# Mutating a minibinder against an HPr family phosphocarrier protein

The surface this binder covers is made mostly of helices and their adjoining loops, with polar and nonpolar side chains side by side. It belongs to an HPr family phosphocarrier protein from Lachnospiraceae.

Target sequence: MERFYHKIQSGVGLHARPASMLVQQTQKYDSRISIEYGSKFVNAKSIMSVFSLAAGQGAEICIVIEGNDEKKAAEELKEFCHKNI

Starting minibinder, 94 residues: SDEEIMEELLEAYREEAEKGASLDRKLLAVFKKFEEKAKSPESKRRVVELFLKKVEEEFPESEEKRMLKEILRLVLKRWEKKVEEERRRREERQ

The predicted pose of the binder on its target:
């Protein structure tokens, strides 16, 4: 199991475009990938679920990764989030 | 029917558009109706497929149309996988 935190930099939060980009990235990996935010815990490969988080600018989310490729996924998702959301 | 459900999604989308809502709010309304009405993985796949076709054929070219198509393709891909997984499970039991 891998975990990392990311603080949303987008001025309007995790809206349709950043959410779509994140979901496209997460779908590249075989591991189960989830997002924790507050009391919410959602599937990061489902655009509908990610969108429902309503994470605003400055929100700190936790990405949780579990699977055969979890280390690769965590490493690449950290870089992706840093550059894009 | 799945076609009737698709028309309800389109109505939900357009209803929010009449209020001047952002793409985000229009999508939330569509997703809420989708979860309420489409029950089986096959129905969910079919409904999204129909809605995507409607968007492709009838929506004016715009950045919003492009984003909507991209998002609906992600939803469709998800439900195509779910339908395929269920097909495999049924074959394994036979």
């Amino acid at each position: 199991m891998e975990r990392f935190y990311h603080k949303i930099q987008s001025g309007v939060g995790l809206h349709a475009r950043p959410a779509s980009m994140l979901v496209q990235q997460t779908q590249k990996y075989d591991s189960r990938i989830s997002i924790e935010y507050g009391s919410k815990f959602v599937n990061a490969k489902s655009i509908m679920s990610v969108f429902s988080l309503a994470a605003g600018q400055g929100a700190e989310i936790c990405i949780v990764i579990e699977g055969n490729d979890e280390k690769k996924a965590a490493e690449e998702l950290k870089e992706f989030c840093h550059k894009n959301i | 029917s799945d076609e009737e459900i698709m028309e309800e999604l389109l109505e939900a989308y357009r209803e929010e558009a009449e209020k001047g809502a952002s793409l985000d709010r229009k999508l939330l309304a569509v997703f809420k109706k989708f979860e309420e009405k489409a029950k089986s993985p096959e129905s969910k796949r079919r409904v999204v497929e129909l809605f995507l076709k409607k968007v492709e054929e009838e929506f004016p070219e715009s950045e919003e149309k492009r984003m909507l198509k991209e998002i609906l393709r992600l939803v469709l891909k998800r439900w195509e996988k779910k339908v395929e997984e269920e097909r495999r499970r049924r074959e394994e039991r036979q």

All structures and binding effects described here are inferred by computation, and none is measured. Each round mutates the best design so far, and its mutations carry forward only if they improve on it.

## Round 1: L27K and E35W

Both mutations lie in the binder's second helix. The starting design has no reliable placement on the target, so neither old residue has an assignable partner. The calculation disfavors the pair. The variant cannot be placed reliably either, leaving no contacts to explain the result.

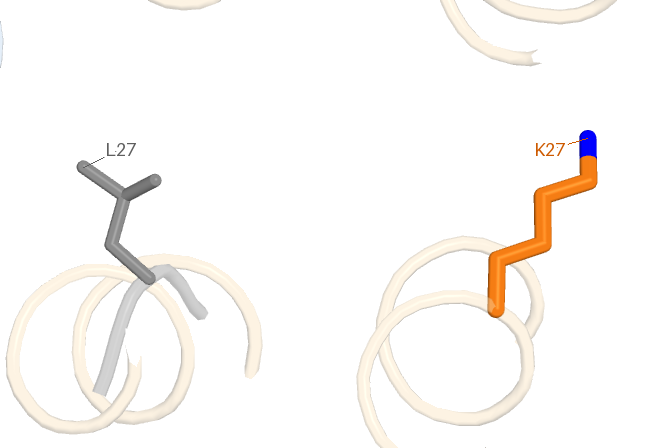
L27K, with the old binder laid onto the new pose, the old side chain gray and the new one orange; target residues, otherwise blue, are too distant to be drawn. The close-ups each come from a single predicted structure, whose polar contacts are dashed; the description keeps to bonds found in a majority of the models.

## Round 2: E70F and R78D

In the binder's fourth helix, still without defined contacts, a glutamate becomes aromatic and an arginine becomes acidic. This pair is favored and carried forward. A credible complex emerges, with F70 against target S20 and Q24, and D78 grazing target S46. Either the added nonpolar surface or the altered charges could be responsible.

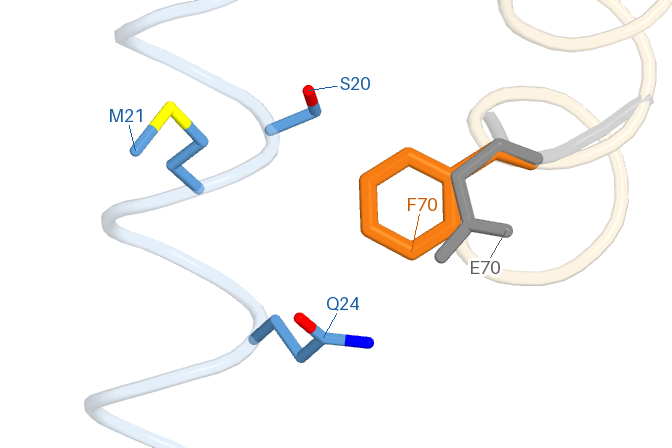
E70F beside target S20, M21 and Q24.

## Round 3: I71T

Binder I71, in the fourth helix, rests against target A16. Threonine here is disfavored by the calculation, and the binder's placement becomes uncertain again. A smaller, more polar side chain probably covers this nonpolar spot poorly.

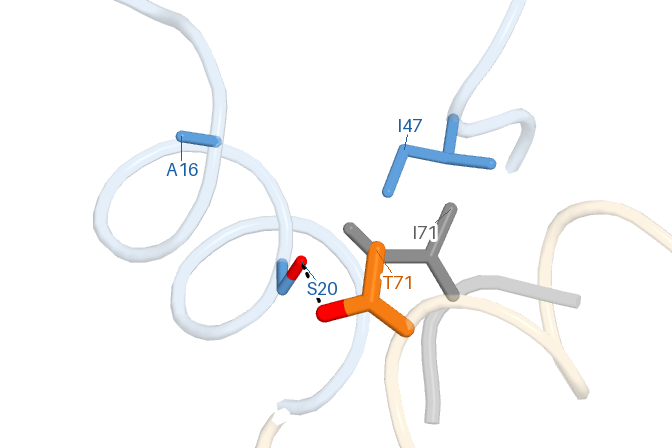
I71T with target A16, S20 and I47.

## Round 4: D24E

Binder D24, in the second helix, touches target H15, A16 and F51 and hydrogen-bonds to the A16 backbone. Lengthening it by one methylene is disfavored. E24 retains only H15, and binder K77 loses its hydrogen bond to target Q27. With the charge unchanged, the likely issue is reach: aspartate holds its carboxylate at a distance that suits the backbone.

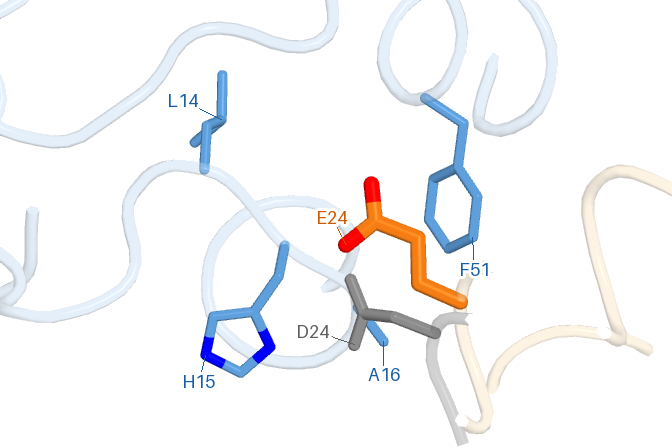
D24E near target L14, H15, A16 and F51.

## Round 5: W79F

Binder W79, in the fourth helix, only brushes target M48. With phenylalanine, the calculation sees little difference, so tryptophan stays. The smaller ring makes the same marginal contact, which may be why so little changes.

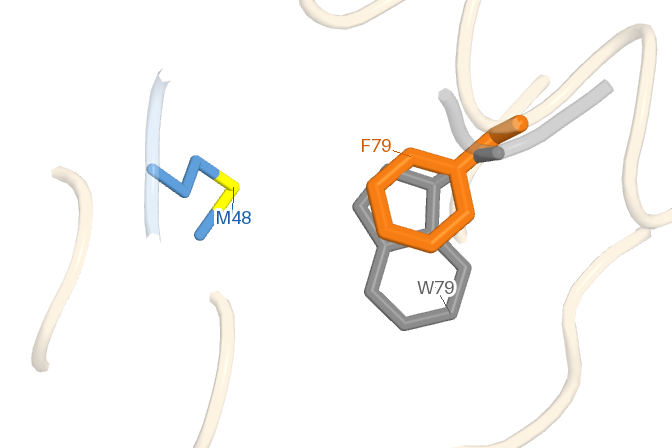
W79F next to target M48.

## Round 6: L28R

Binder L28 lies against target F51 from the second helix. Arginine is favored, and it joins the best design so far. R28 still contacts F51 and adds a hydrogen bond to its backbone. Arginine plausibly suits the spot because its aliphatic stem can stand in for leucine while its tip reaches polar atoms.

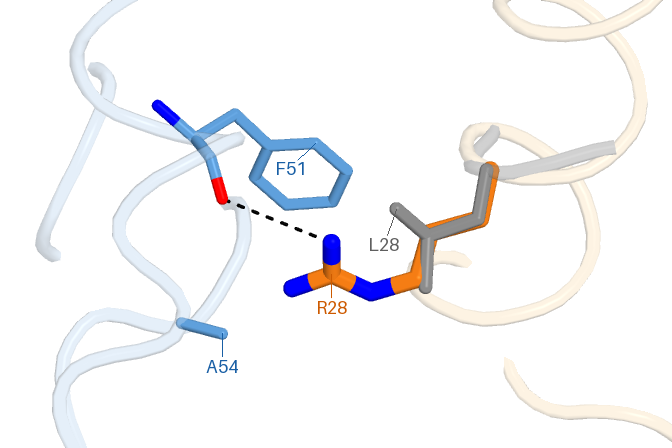
L28R with target F51 and A54.

## Round 7: R28V and F70T

Short, branched residues replace binder R28, which engages target F51, and F70, which covers target S20 and Q24. The calculation disfavors the combination. The binder shifts, with V28 meeting target H15 and T70 keeping only Q24. Binder D24 loses its bond to the A16 backbone, and L27 leaves F51. That displacement may be the cost, though neither mutation can be singled out.

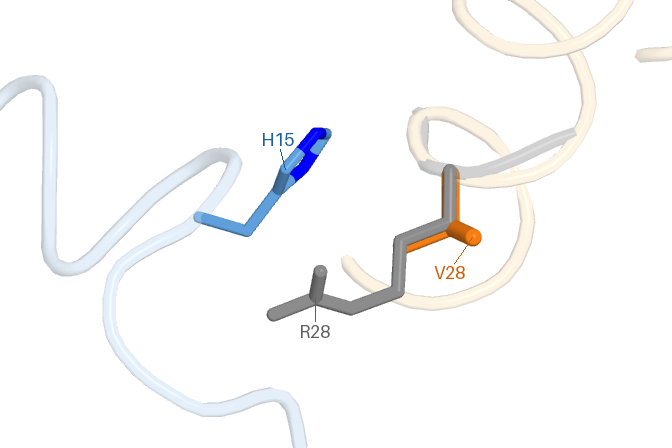
R28V near target H15, with the old binder laid onto the new pose.

## Round 8: D24E and D78F

Binder D24 touches target H15 and F51 and bonds to the A16 backbone, while D78 just reaches target S46. Mutating both is roughly neutral, and neither change is kept. E24 again holds only H15, but F78 lies against target K45 and S46, and the fourth helix rearranges its contacts. Since D24E alone is disfavored in round 4, F78 may be compensating.

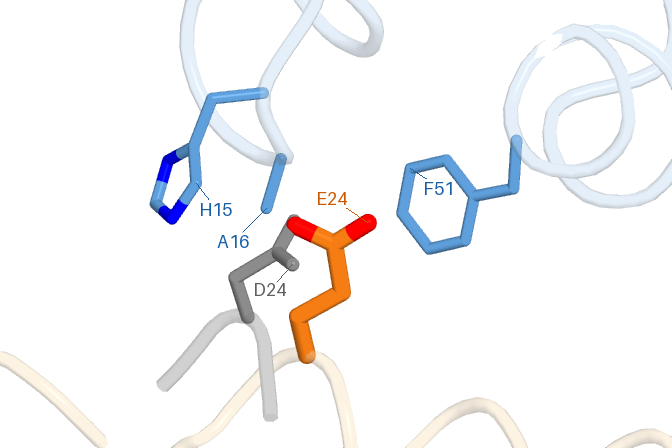
D24E with target H15, A16 and F51.

## Round 9: D24N and R28P

These mutations replace the binder residues that hydrogen-bond to the target backbone at A16 and F51. The result is disfavored. Both bonds disappear as N24 moves to target V12 and P28 to H15, and binder L27 and E35 lose target F51 and M48, respectively. Proline may distort the second helix, and asparagine lacks aspartate's charge, so either could contribute.

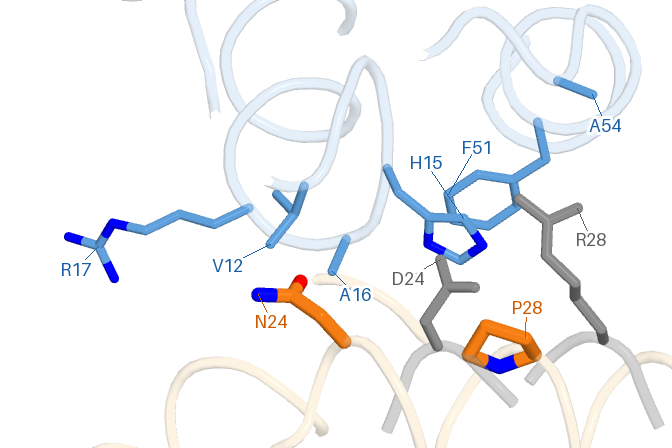
D24N and R28P among target V12, H15, A16, R17, F51 and A54.

## Round 10: K77Y

Binder K77, in the fourth helix, hydrogen-bonds to target Q27. Tyrosine is neither favored nor disfavored, and lysine remains. Y77 leans on the same glutamine, apparently trading a hydrogen bond for packing of similar worth.

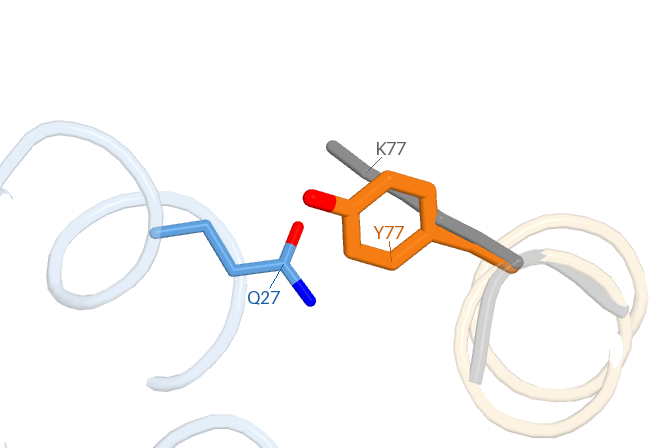
K77Y beside target Q27.

## Round 11: L74D

Binder L74 sits among target S20, V23 and I47. The calculation strongly disfavors aspartate here. D74 still touches I47 and hydrogen-bonds to its backbone and to target Q27, but loses S20 and V23, while binder V75 comes off I47. The new bonds probably cannot repay the cost of stripping water from a carboxylate in a largely nonpolar site.

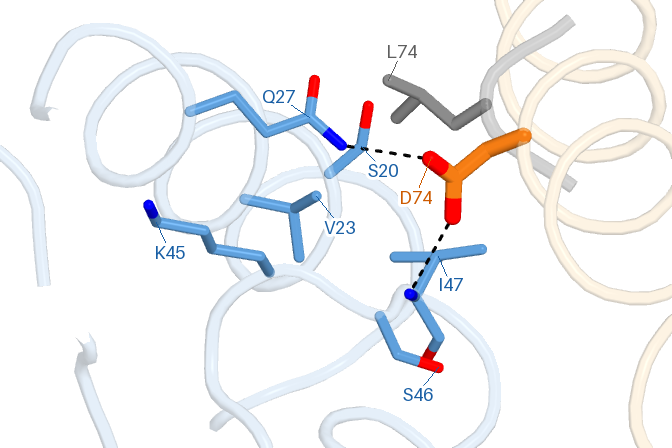
L74D with target S20, V23, Q27, K45, S46 and I47.

## Round 12: F31R and L74N

Binder F31 spans target M48 and F51, and L74 contacts target S20, V23 and I47. Making both polar is heavily disfavored, and no dependable complex is predicted. The likely cause is the loss of nonpolar packing from both helices at once, though each mutation's share is unknown.

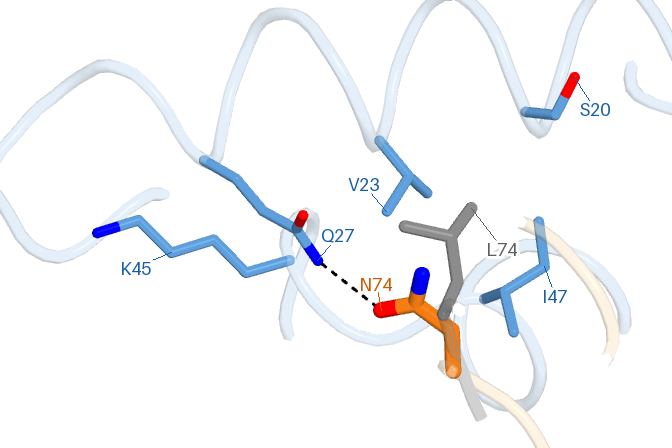
L74N with target S20, V23, Q27, K45 and I47.

## Round 13: R28N and E35W

Along the second helix, binder R28 engages target F51 and E35 touches target M48. The pair is disfavored by a wide margin. W35 keeps M48, but N28 hydrogen-bonds to target H15 and the binder moves. Its D24 loses the A16 bond, L27 leaves F51, and F34 leaves M48. New bonds from binder D78 to the target backbone at I47 and M48 seem insufficient to offset this.

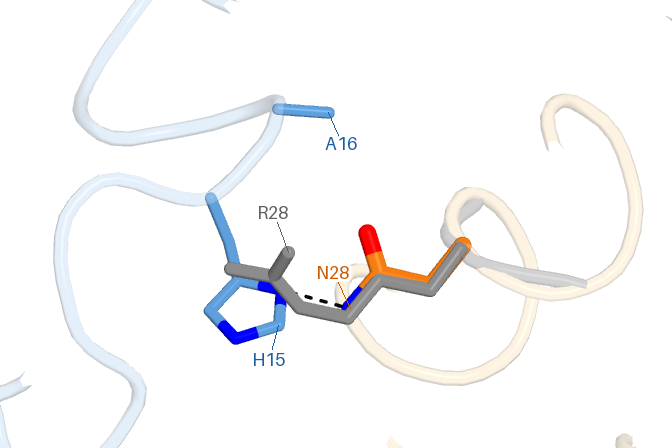
R28N near target H15 and A16, with the old binder laid onto the new pose.

## Round 14: D24N and L27Q

Binder D24 bonds to the target A16 backbone, and both it and L27 touch target F51. The calculation strongly disfavors the two amides. The binder's new glutamine takes over the A16 bond and stays against F51, while N24 turns to target V12 and R28 loses its backbone bond. Round 9 shows the same move to V12, suggesting that asparagine cannot hold aspartate's place.

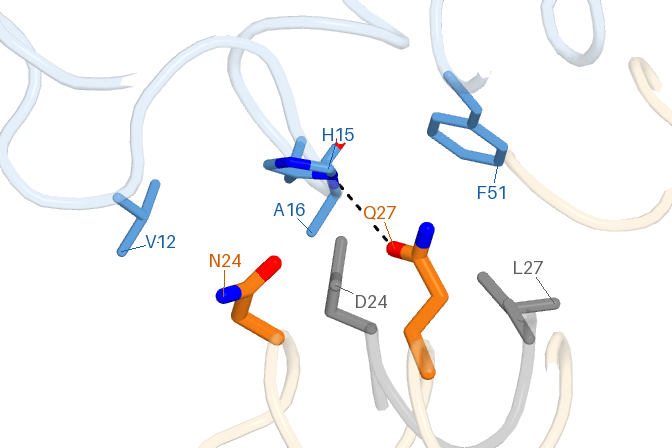
D24N and L27Q with target V12, H15, A16 and F51.

## Round 15: F70P

Binder F70 lies across target S20 and Q24. Proline leaves the prediction about level and is not adopted. P70 makes no persistent target contact, but binder L74 picks up Q24, perhaps covering part of the loss. The ring appears dispensable, although the contacts do not explain why this helix tolerates proline.

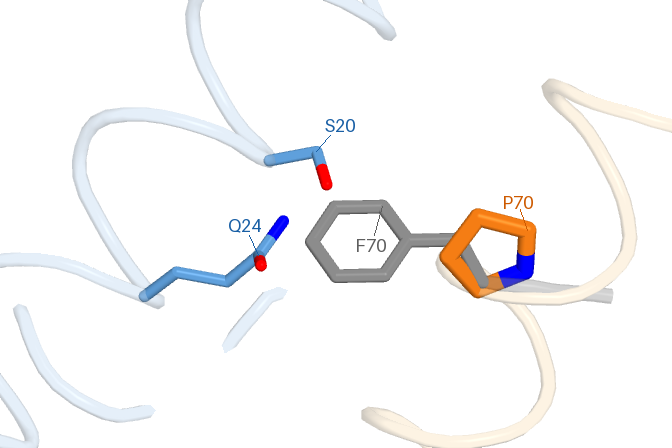
F70P beside target S20 and Q24.

## Round 16: R28K and L74D

Binder R28, on target F51, keeps its charge, while L74, on target S20, V23 and I47, acquires one. This variant is strongly disfavored, and its position on the target is uncertain. Given round 11, L74D could account for the outcome, and the effect of lysine cannot be separated.

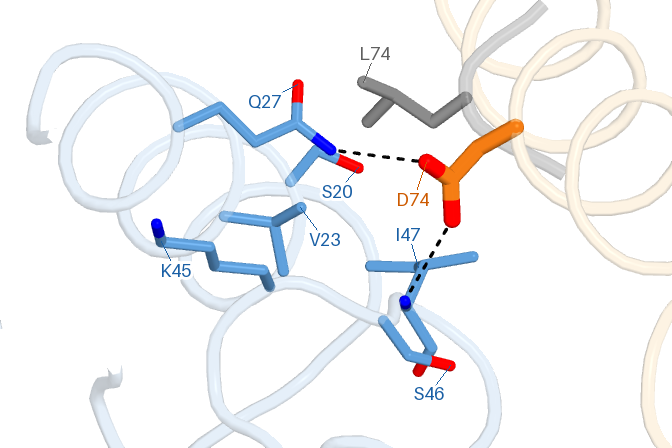
L74D among target S20, V23, Q27, K45, S46 and I47.

## Round 17: V75A and W79F

Two side chains of the fourth helix shrink: binder V75, which contacts target I47 and M48, and W79, which skims M48. The calculation favors the pair, and both are kept.

A75 now makes only glancing contact, while F79 settles onto M48. Binder I71 gains target I47, and L74 gains target Q24 and a hydrogen bond from its own backbone to Q27. In exchange, binder R28 and K77 lose their hydrogen bonds and E35 leaves M48. W79F alone is neutral in round 5, so alanine, by itself or with phenylalanine, may let the helix seat more closely.

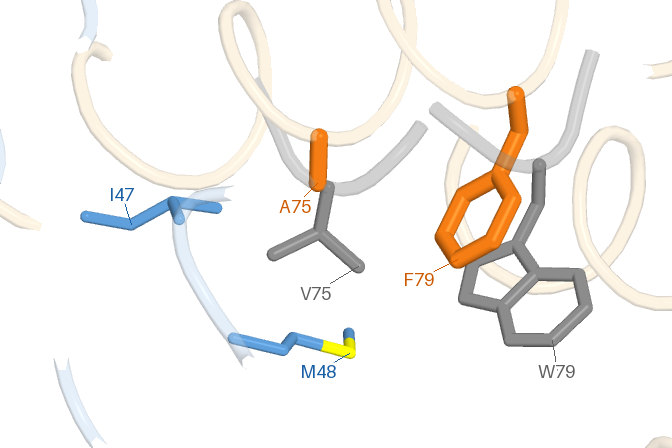
V75A and W79F with target I47 and M48.

## Round 18: F34I and I71Q

Binder F34 rests on target M48, and I71 on target I47. Replacing them is strongly disfavored, and the complex is no longer reliably predicted. Round 3 also loses its defined placement with a polar residue at binder position 71, but removing the F34 ring may matter too.

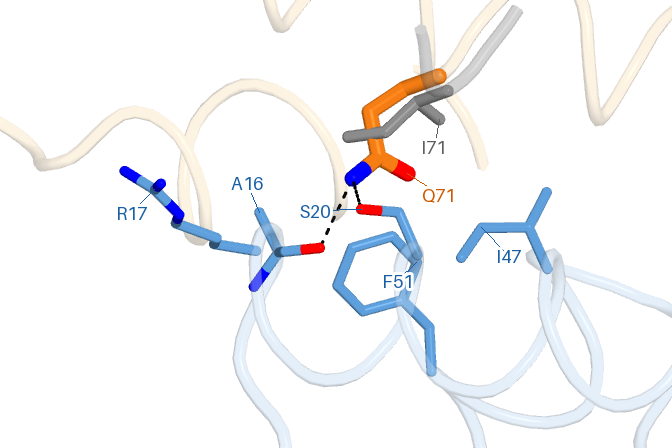
I71Q with target A16, R17, S20, I47 and F51.

## The design with L28R, E70F, V75A, R78D and W79F

The best design overall comes from round 17. The calculation strongly favors it over the start and models its interface with confidence.

Final sequence: SDEEIMEELLEAYREEAEKGASLDRKLRAVFKKFEEKAKSPESKRRVVELFLKKVEEEFPESEEKRMLKFILRLALKDFEKKVEEERRRREERQ

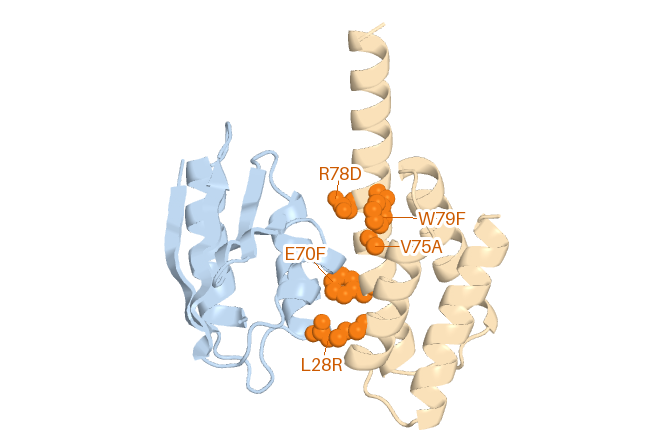
The final complex, with the target pale blue, the binder pale orange and side chains that differ from the start as orange spheres.

## What this target wants from a binder

The predictions favor nonpolar cover for target V23, I47, M48 and F51. The binder's second helix supplies L27, F31 and F34, and its fourth supplies I71, L74 and F79. The evidence is clearest for aliphatic residues at 71 and 74, where every polar replacement tried appears in a disfavored design. A small residue at 75 is favored alongside phenylalanine at 79.

At the rim, the predictions favor aspartate at binder position 24, bonded to the target A16 backbone, and arginine at 28 against target F51, although the arginine's hydrogen bond is not essential. Binder E63 forms a salt bridge with target R17 and M67 lies against that arginine, while binder K81 sits near the like charge of target K45, but none of these is tested. Binder positions 70, 77 and 78 appear more tolerant.

For predicted binding, the things to avoid are charge or polarity in the nonpolar center and substitutions that draw the second helix away from target A16 and F51, even when they bring new hydrogen bonds elsewhere.